Interviewer: The target is a type II toxin-antitoxin system RelE/ParE family toxin from the Terrabacteria group: MSDNLYHWQFDETAEKKFAKLDQFAQRRIVRWLDERIEGSNNPRAWGRALEGKLGTLWRYRIGNYRVIADIQDGKFTVLVVKTSVRGEVYKRQ

The starting nanobody is: QLQLVESGGGLVQAGGSMRLSCAASRNIISYRLGWHRQAPGKQRELVAKIIYGVPDYADSVKGRFTISRDNTKNTVYLQMNSLKVEDTAVYYCAAMDARTREWYWGQGTQVTVSS

A model of the two together, with the target as the first chain:
Amino acid sequence: MSDNLYHWQFDETAEKKFAKLDQFAQRRIVRWLDERIEGSNNPRAWGRALEGKLGTLWRYRIGNYRVIADIQDGKFTVLVVKTSVRGEVYKRQ
Amino acid sequence: QLQLVESGGGLVQAGGSMRLSCAASRNIISYRLGWHRQAPGKQRELVAKIIYGVPDYADSVKGRFTISRDNTKNTVYLQMNSLKVEDTAVYYCAAMDARTREWYWGQGTQVTVSS
């Protein structure tokens, strides 16, 4: 590795779940990660550390989507381990 | 280590269609894949990329070009419709190993769009 820049990828489980999201969600998540994380020297400039038993993981907020990552500094890799959608529907409000 | 071989280029009239193929020597599932092009006297530019099945396009080709991949054939495609003279270029298949950030390039295939 000749650069000290981070790149992102899905782990196998997260990739399978990502494939089941609708295409709008998929585009939104990949575009955000590719614009903000890929080639970055500070993947922690966005998001926040998770608390509790998951406190070594990092969370990014991408609109209504949440991306959970294992930031592996020794490999300059942001490994996405989970994606989720905040699935609330508000009637009329 | 990864080898890429483009095919499908040639001469086509403006308004026509053409499909480029890029055969990879290895499984491509973990690679970030794309097509770039270089017109005479210009810098090589990204045309389309596909990351985890999600395509993205340069503004100049959006709506006219479609990138796709077939992981079972280790092949990536570029469908080019409504071709314009300004699409004339050498088209290169590119892959980047997301883990090592190494880039691999094909030798290119010429696309010539005549008016």

Designer: All structures and binding effects here are predicted, and none is measured.

Interviewer: Does the nanobody with Ile29Leu + Ile51Val + Tyr52Lys bind less or more avidly than the starting design?

Designer: Far less avidly, by prediction, with no reliable pose. Originally, binder Ile29 only grazes target Glu15, but in CDR2, Ile51 rests against target Trp8 and Val30, and Tyr52 against target Trp8, Phe10 and Glu15. A shorter side chain and a charged one probably cover this largely hydrophobic patch poorly.

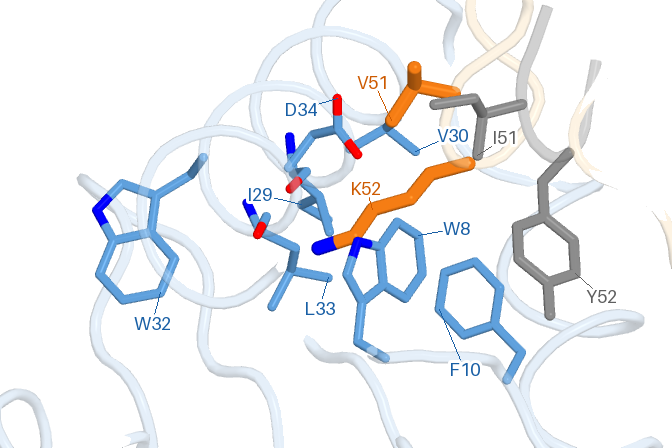
Tyr52Lys and Ile51Val are overlaid on the earlier pose, old side chains gray and new ones orange, with target residues including Trp8, Phe10 and Val30 in blue. The close-ups each come from a single predicted structure, whose polar contacts are dashed; some don't hold up in repeat predictions, and the text doesn't count them.

Interviewer: Should I expect Tyr52Phe alone to boost binding?

Designer: No, expect a steep decline. Phenylalanine keeps the ring that lay against target Trp8 and Phe10, yet the binder has no dependable placement. Tyrosine also hydrogen-bonds to the target's Phe10 backbone, so its hydroxyl appears important.

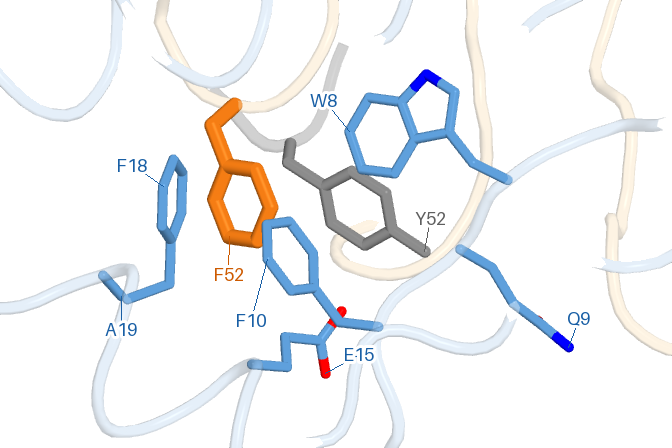
Tyr52Phe is shown with target Trp8, Phe10 and Glu15.

Interviewer: Does Ile51Leu + Asp56Ser weaken or strengthen binding?

Designer: It weakens predicted binding. Binder Ile51 contacts target Trp8 and Val30, whereas Asp56 has no steady partner. The new pose is uncertain, so the contacts cannot say which substitution is responsible.

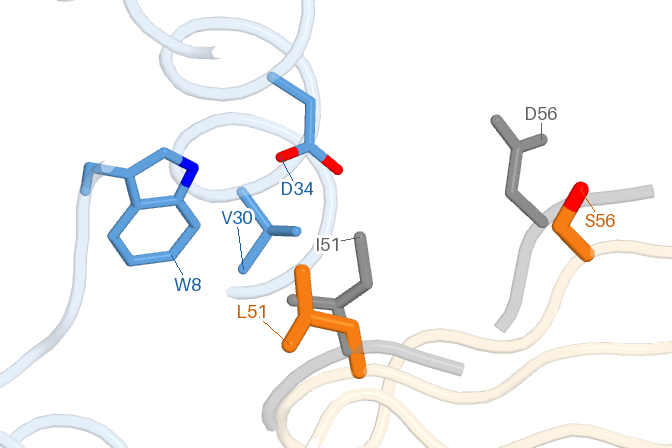
Ile51Leu and Asp56Ser are shown with target Trp8, Val30 and Asp34.

Interviewer: How does Pro55Thr + Met96Ile + Arg99Ile affect the bound state?

Designer: The modelled complex is greatly destabilised, with no convincing pose. Beforehand, binder Pro55 has no steady contact, while Met96 and Arg99 in CDR3 only brush target Glu38 and Gln9, respectively. Such slight contacts don't explain the loss.

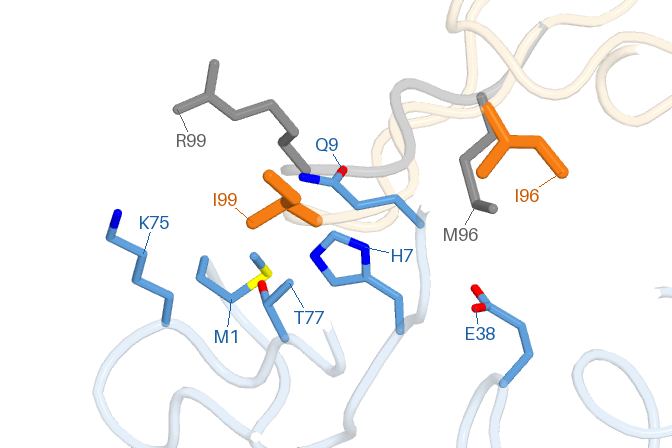
Arg99Ile and Met96Ile are overlaid on the earlier pose near target His7, Gln9 and Glu38.

Interviewer: How should Leu33Met + Arg99Ile rank against the running best?

Designer: Far below it in predicted binding, so the starting design stays. Binder Leu33 has no lasting target contact and Arg99 merely skims target Gln9. Without a trustworthy new pose, the cause is unclear.

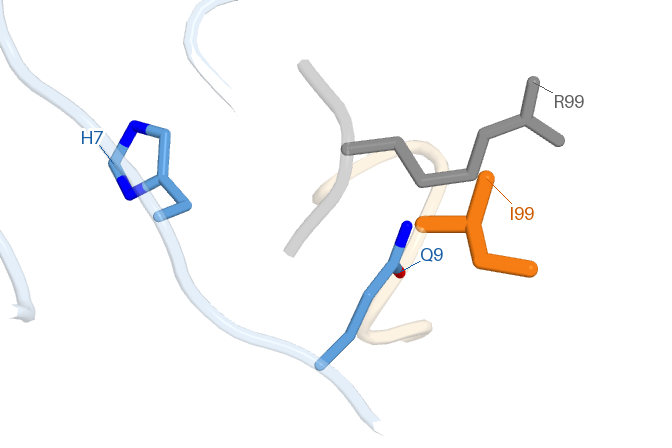
Arg99Ile is shown with target His7 and Gln9.

Interviewer: True or false: Ile51Leu + Asp97Ser + Arg99Ile binds about as well as the running best?

Designer: False; it is predicted to bind far better and becomes the running best. Binder Ile99 makes a backbone hydrogen bond to target Gln9 and lies against target Glu12 and Glu15, whose side-chain carbons can offer nonpolar surface. Leu51 retains the contacts with target Trp8 and Val30, and Ser97, like the aspartate, has no steady partner.

The pose also shifts. Binder Ser30 meets target Glu15, and Tyr52 hydrogen-bonds to that glutamate and reaches target Phe18, while binder Arg32 releases target Trp8 and Glu38. Ile51Leu and Arg99Ile both appeared in losing designs, so the benefit seems to depend on context.

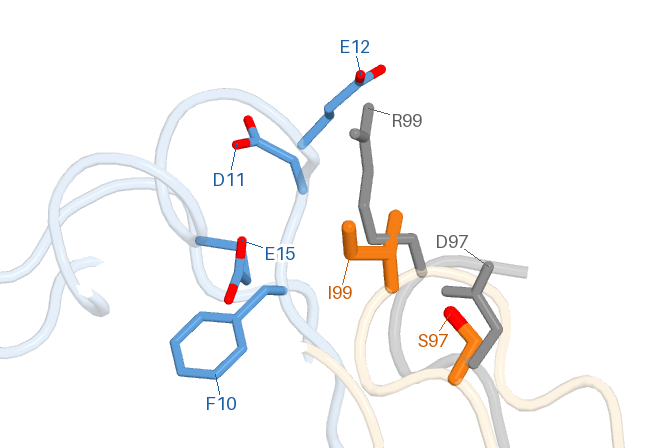
Arg99Ile and Asp97Ser are shown near target Phe10, Glu12 and Glu15, with the old binder overlaid on the new pose.

Interviewer: Does Tyr52Thr + Gly53Asp + Val54Phe bind less or more avidly than the running best?

Designer: Much less avidly in the prediction, with no settled placement. Binder Tyr52 now nestles among target Phe10, Glu15, Phe18, Ala19 and Gln26, a space threonine probably cannot fill. Gly53 skims target Arg27 and Val54 meets target Arg27, Val30 and Arg31, so added bulk there may also hurt.

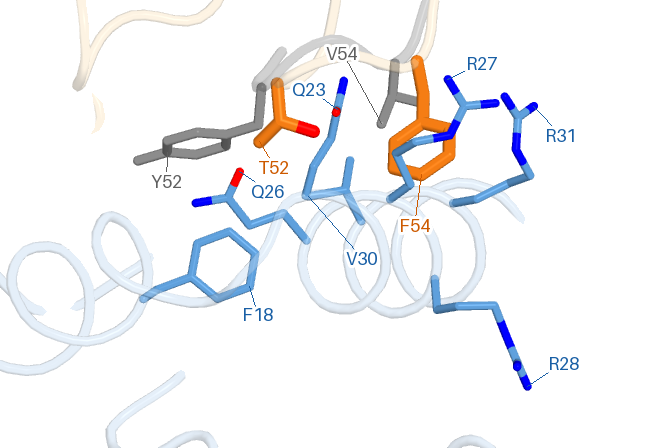
Tyr52Thr and Val54Phe are overlaid on the earlier pose near target Phe18, Gln26, Arg27 and Val30.

Interviewer: Should I expect Leu51Ile + Ile99Gln to boost binding?

Designer: No, expect a large decline. Binder Ile51 still meets target Trp8 and Val30, but Gln99 loses the packing against target Glu12 and Glu15 and only grazes Gln9. The pose shifts, restoring the original salt bridges from binder Arg32 to target Glu38 and binder Lys49 to target Asp34. These apparently cannot offset the losses, which include Tyr52's hydrogen bond to target Glu15.

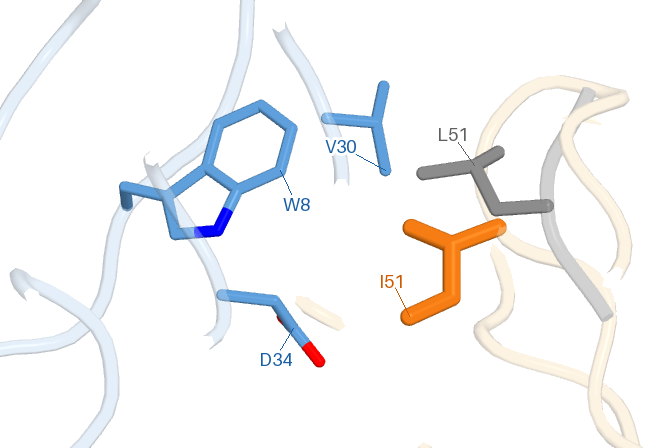
Leu51Ile is shown with target Trp8, Val30 and Asp34.

Interviewer: Does Tyr52Phe + Gly53Tyr weaken or strengthen binding?

Designer: It sharply weakens computed binding. Lacking the hydroxyl, binder Phe52 cannot hydrogen-bond to target Glu15 and settles against target Trp8, Phe10 and Val30. Tyr53 gains packing against target Arg27, but Val54 loses target Val30 and Ile99 loses target Glu12. New contacts seem to come at the expense of better ones.

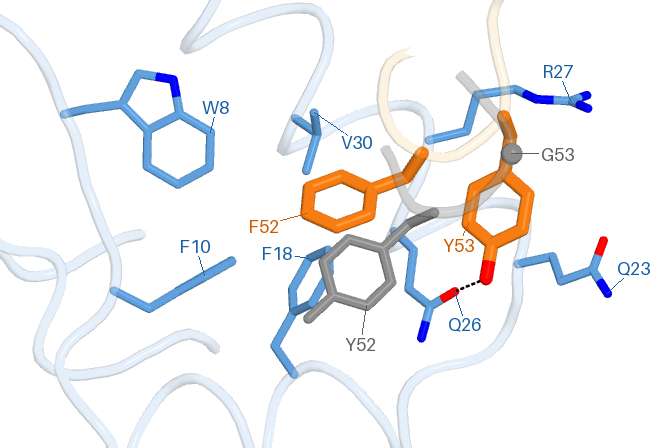
Tyr52Phe and Gly53Tyr are shown with target Trp8, Phe10, Arg27 and Val30.

Interviewer: What does Arg32His + Tyr52Leu + Arg101Gly do to the bound state?

Designer: It is predicted to be heavily destabilised, leaving no credible pose. Binder Arg32 forms a salt bridge with target Asp34. Arg101 forms another with target Glu38 and hydrogen-bonds to target His7 and the Trp8 backbone. Both arginines go along with the tyrosine, so any of these losses could matter.

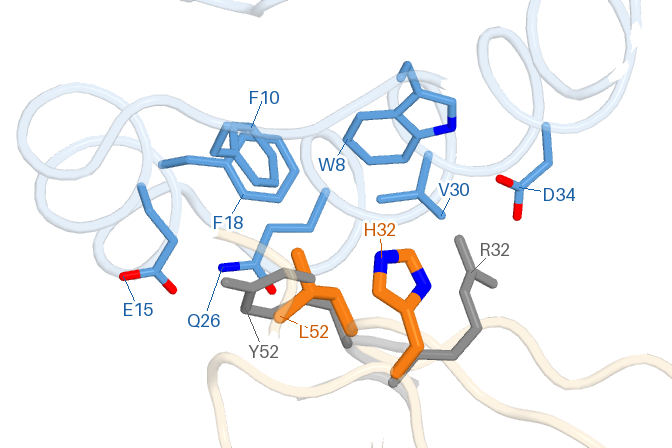
Tyr52Leu and Arg32His are overlaid on the earlier pose near target Phe10, Glu15, Phe18 and Asp34.

Interviewer: Where does Trp103Glu rank against the running best?

Designer: Above it in predicted binding, and it is carried forward. Neither residue at this CDR3 position touches the target steadily, so direct contacts don't explain the gain.

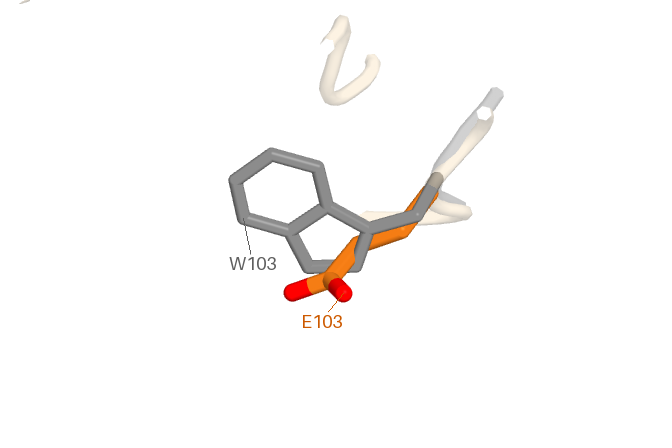
Trp103Glu is shown with no target residue close enough to draw.

Interviewer: True or false: Pro55Trp + Thr100Leu binds about as well as the running best?

Designer: False; modelled binding is far worse and the pose unresolved. Binder Pro55 now makes a backbone hydrogen bond to target Arg31, while Thr100 just brushes target Gln9. Proline's rigidity may hold CDR2 in shape, though its effect isn't isolated.

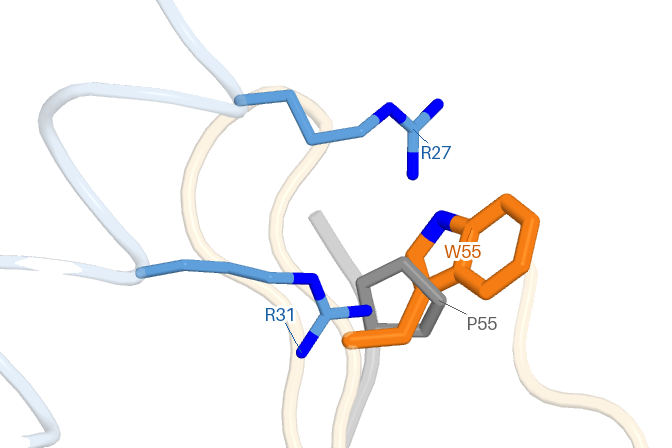
Pro55Trp is overlaid on the earlier pose near target Arg27 and Arg31.

Interviewer: Does Tyr52Lys + Ala98Met bind less or more avidly?

Designer: Far less avidly, as computed. Binder Lys52 forms a salt bridge with target Glu15 and still touches Phe18 and Gln26, but loses target Phe10 and Ala19. Met98 keeps the backbone pairing with target Phe10 and adds contact with Trp8. A complementary charge seems a poor substitute for the ring, although methionine may share the blame.

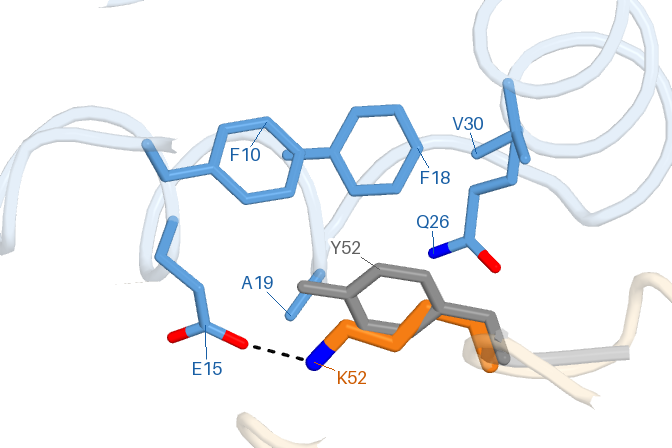
Tyr52Lys is shown with target Phe10, Glu15, Phe18 and Gln26.

Interviewer: Should I expect a boost from Ser30Gly + Ile99Leu?

Designer: No, expect a large drop and an uncertain pose. Binder Ser30 and Ile99 both lean on target Glu15, and Ile99 also on target Glu12. Glycine removes a side chain and adds flexibility, while leucine moves a branch point; either could spoil that fit.

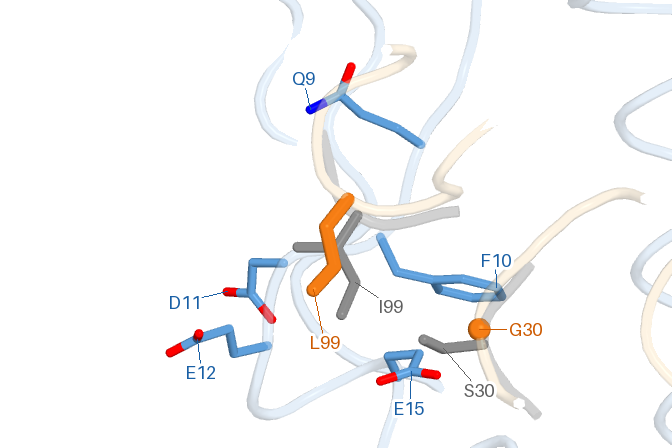
Ile99Leu and Ser30Gly are shown with target Gln9, Glu12 and Glu15.

Interviewer: Does Leu33Met + Gly53Ala weaken or strengthen binding?

Designer: It strengthens predicted binding, and both substitutions join the running best. Where binder Gly53 hardly reached target Arg27, Ala53 rests against target Gln23. Binder position 33 has no steady contact before or after. The added methyl is a plausible cause, but an indirect contribution from methionine remains possible.

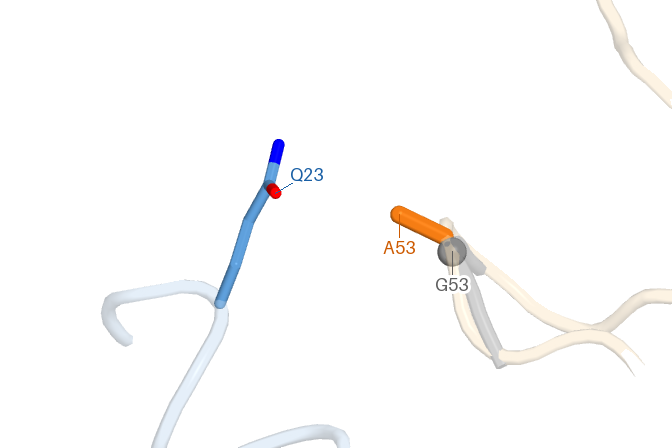
Gly53Ala is shown with target Gln23.

Interviewer: How would you characterise the impact of Arg32Met + Val54Tyr + Ala98Phe on the bound state?

Designer: It is strongly destabilised in the model. Binder Met32 loses the salt bridge to target Asp34. Tyr54 touches the same target residues as valine did, and Phe98 keeps its backbone bond to target Phe10 while its packing moves to Trp8. The rings may crowd the interface, or simply fail to repay the lost charge pair.

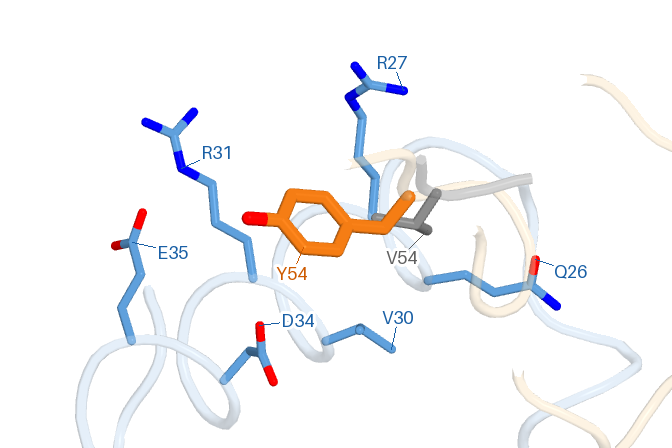
Val54Tyr is shown with target Arg27, Val30 and Arg31.

Interviewer: How should Ser30Asn + Arg32Met + Ile99Arg rank against the running best?

Designer: Far below it in predicted binding, without a dependable pose. The substitutions remove the arginine paired with target Asp34 and replace both residues resting on target Glu15. Arginine might look suited to target Glu12 and Glu15, but in the starting design binder Arg99 engaged neither.

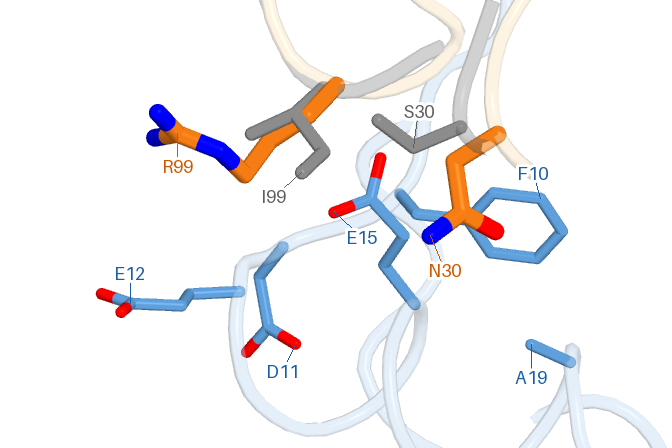
Ile99Arg and Ser30Asn are shown with target Asp11, Glu12 and Glu15.

Interviewer: Which design is best overall?

Designer: The one carrying Leu33Met + Ile51Leu + Gly53Ala + Asp97Ser + Arg99Ile + Trp103Glu. It is predicted to bind far better than the start, with a confidently modelled interface. Its sequence is: QLQLVESGGGLVQAGGSMRLSCAASRNIISYRMGWHRQAPGKQRELVAKILYAVPDYADSVKGRFTISRDNTKNTVYLQMNSLKVEDTAVYYCAAMSAITREEYWGQGTQVTVSS

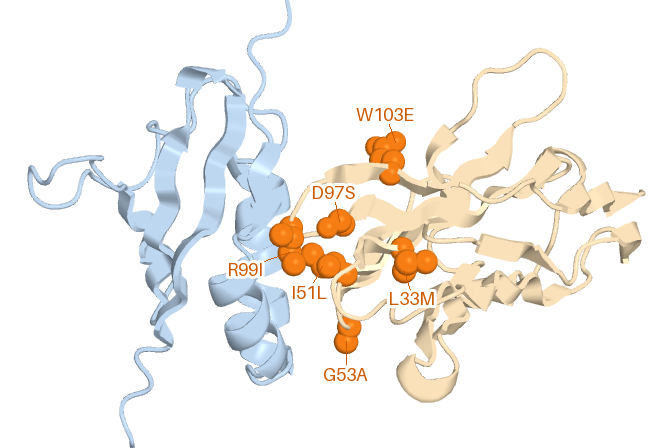
The final complex has the target in pale blue and the binder in pale orange, with side chains that differ from the start as orange spheres.

Interviewer: What does this target want from a binder?

Designer: The predictions favor tyrosine at binder position 52, its ring against target Phe10 and Phe18 and its hydroxyl available to Glu15. Every design replacing it fares far worse. Around it, they favor modest nonpolar side chains: Leu51 on target Trp8 and Val30, Ala53 on target Gln23, and Val54 and Pro55 by target Arg31.

In CDR3, Ala98 and Ile99 form backbone hydrogen bonds to the target's strand at Phe10 and Gln9, while Ile99 and CDR1's Ser30 cover target Glu15. Binder Arg32 and Arg101 supply positive charges for target Asp34 and Glu38. Binder Glu103 is favored without a steady contact, and Met33 and Ser97 come along in winning combinations.

The predictions argue against removing those arginines, putting large aromatics at binder positions 53 to 55, enlarging Ala98 or replacing Ile99, although each of these warnings comes from substitutions made in combination.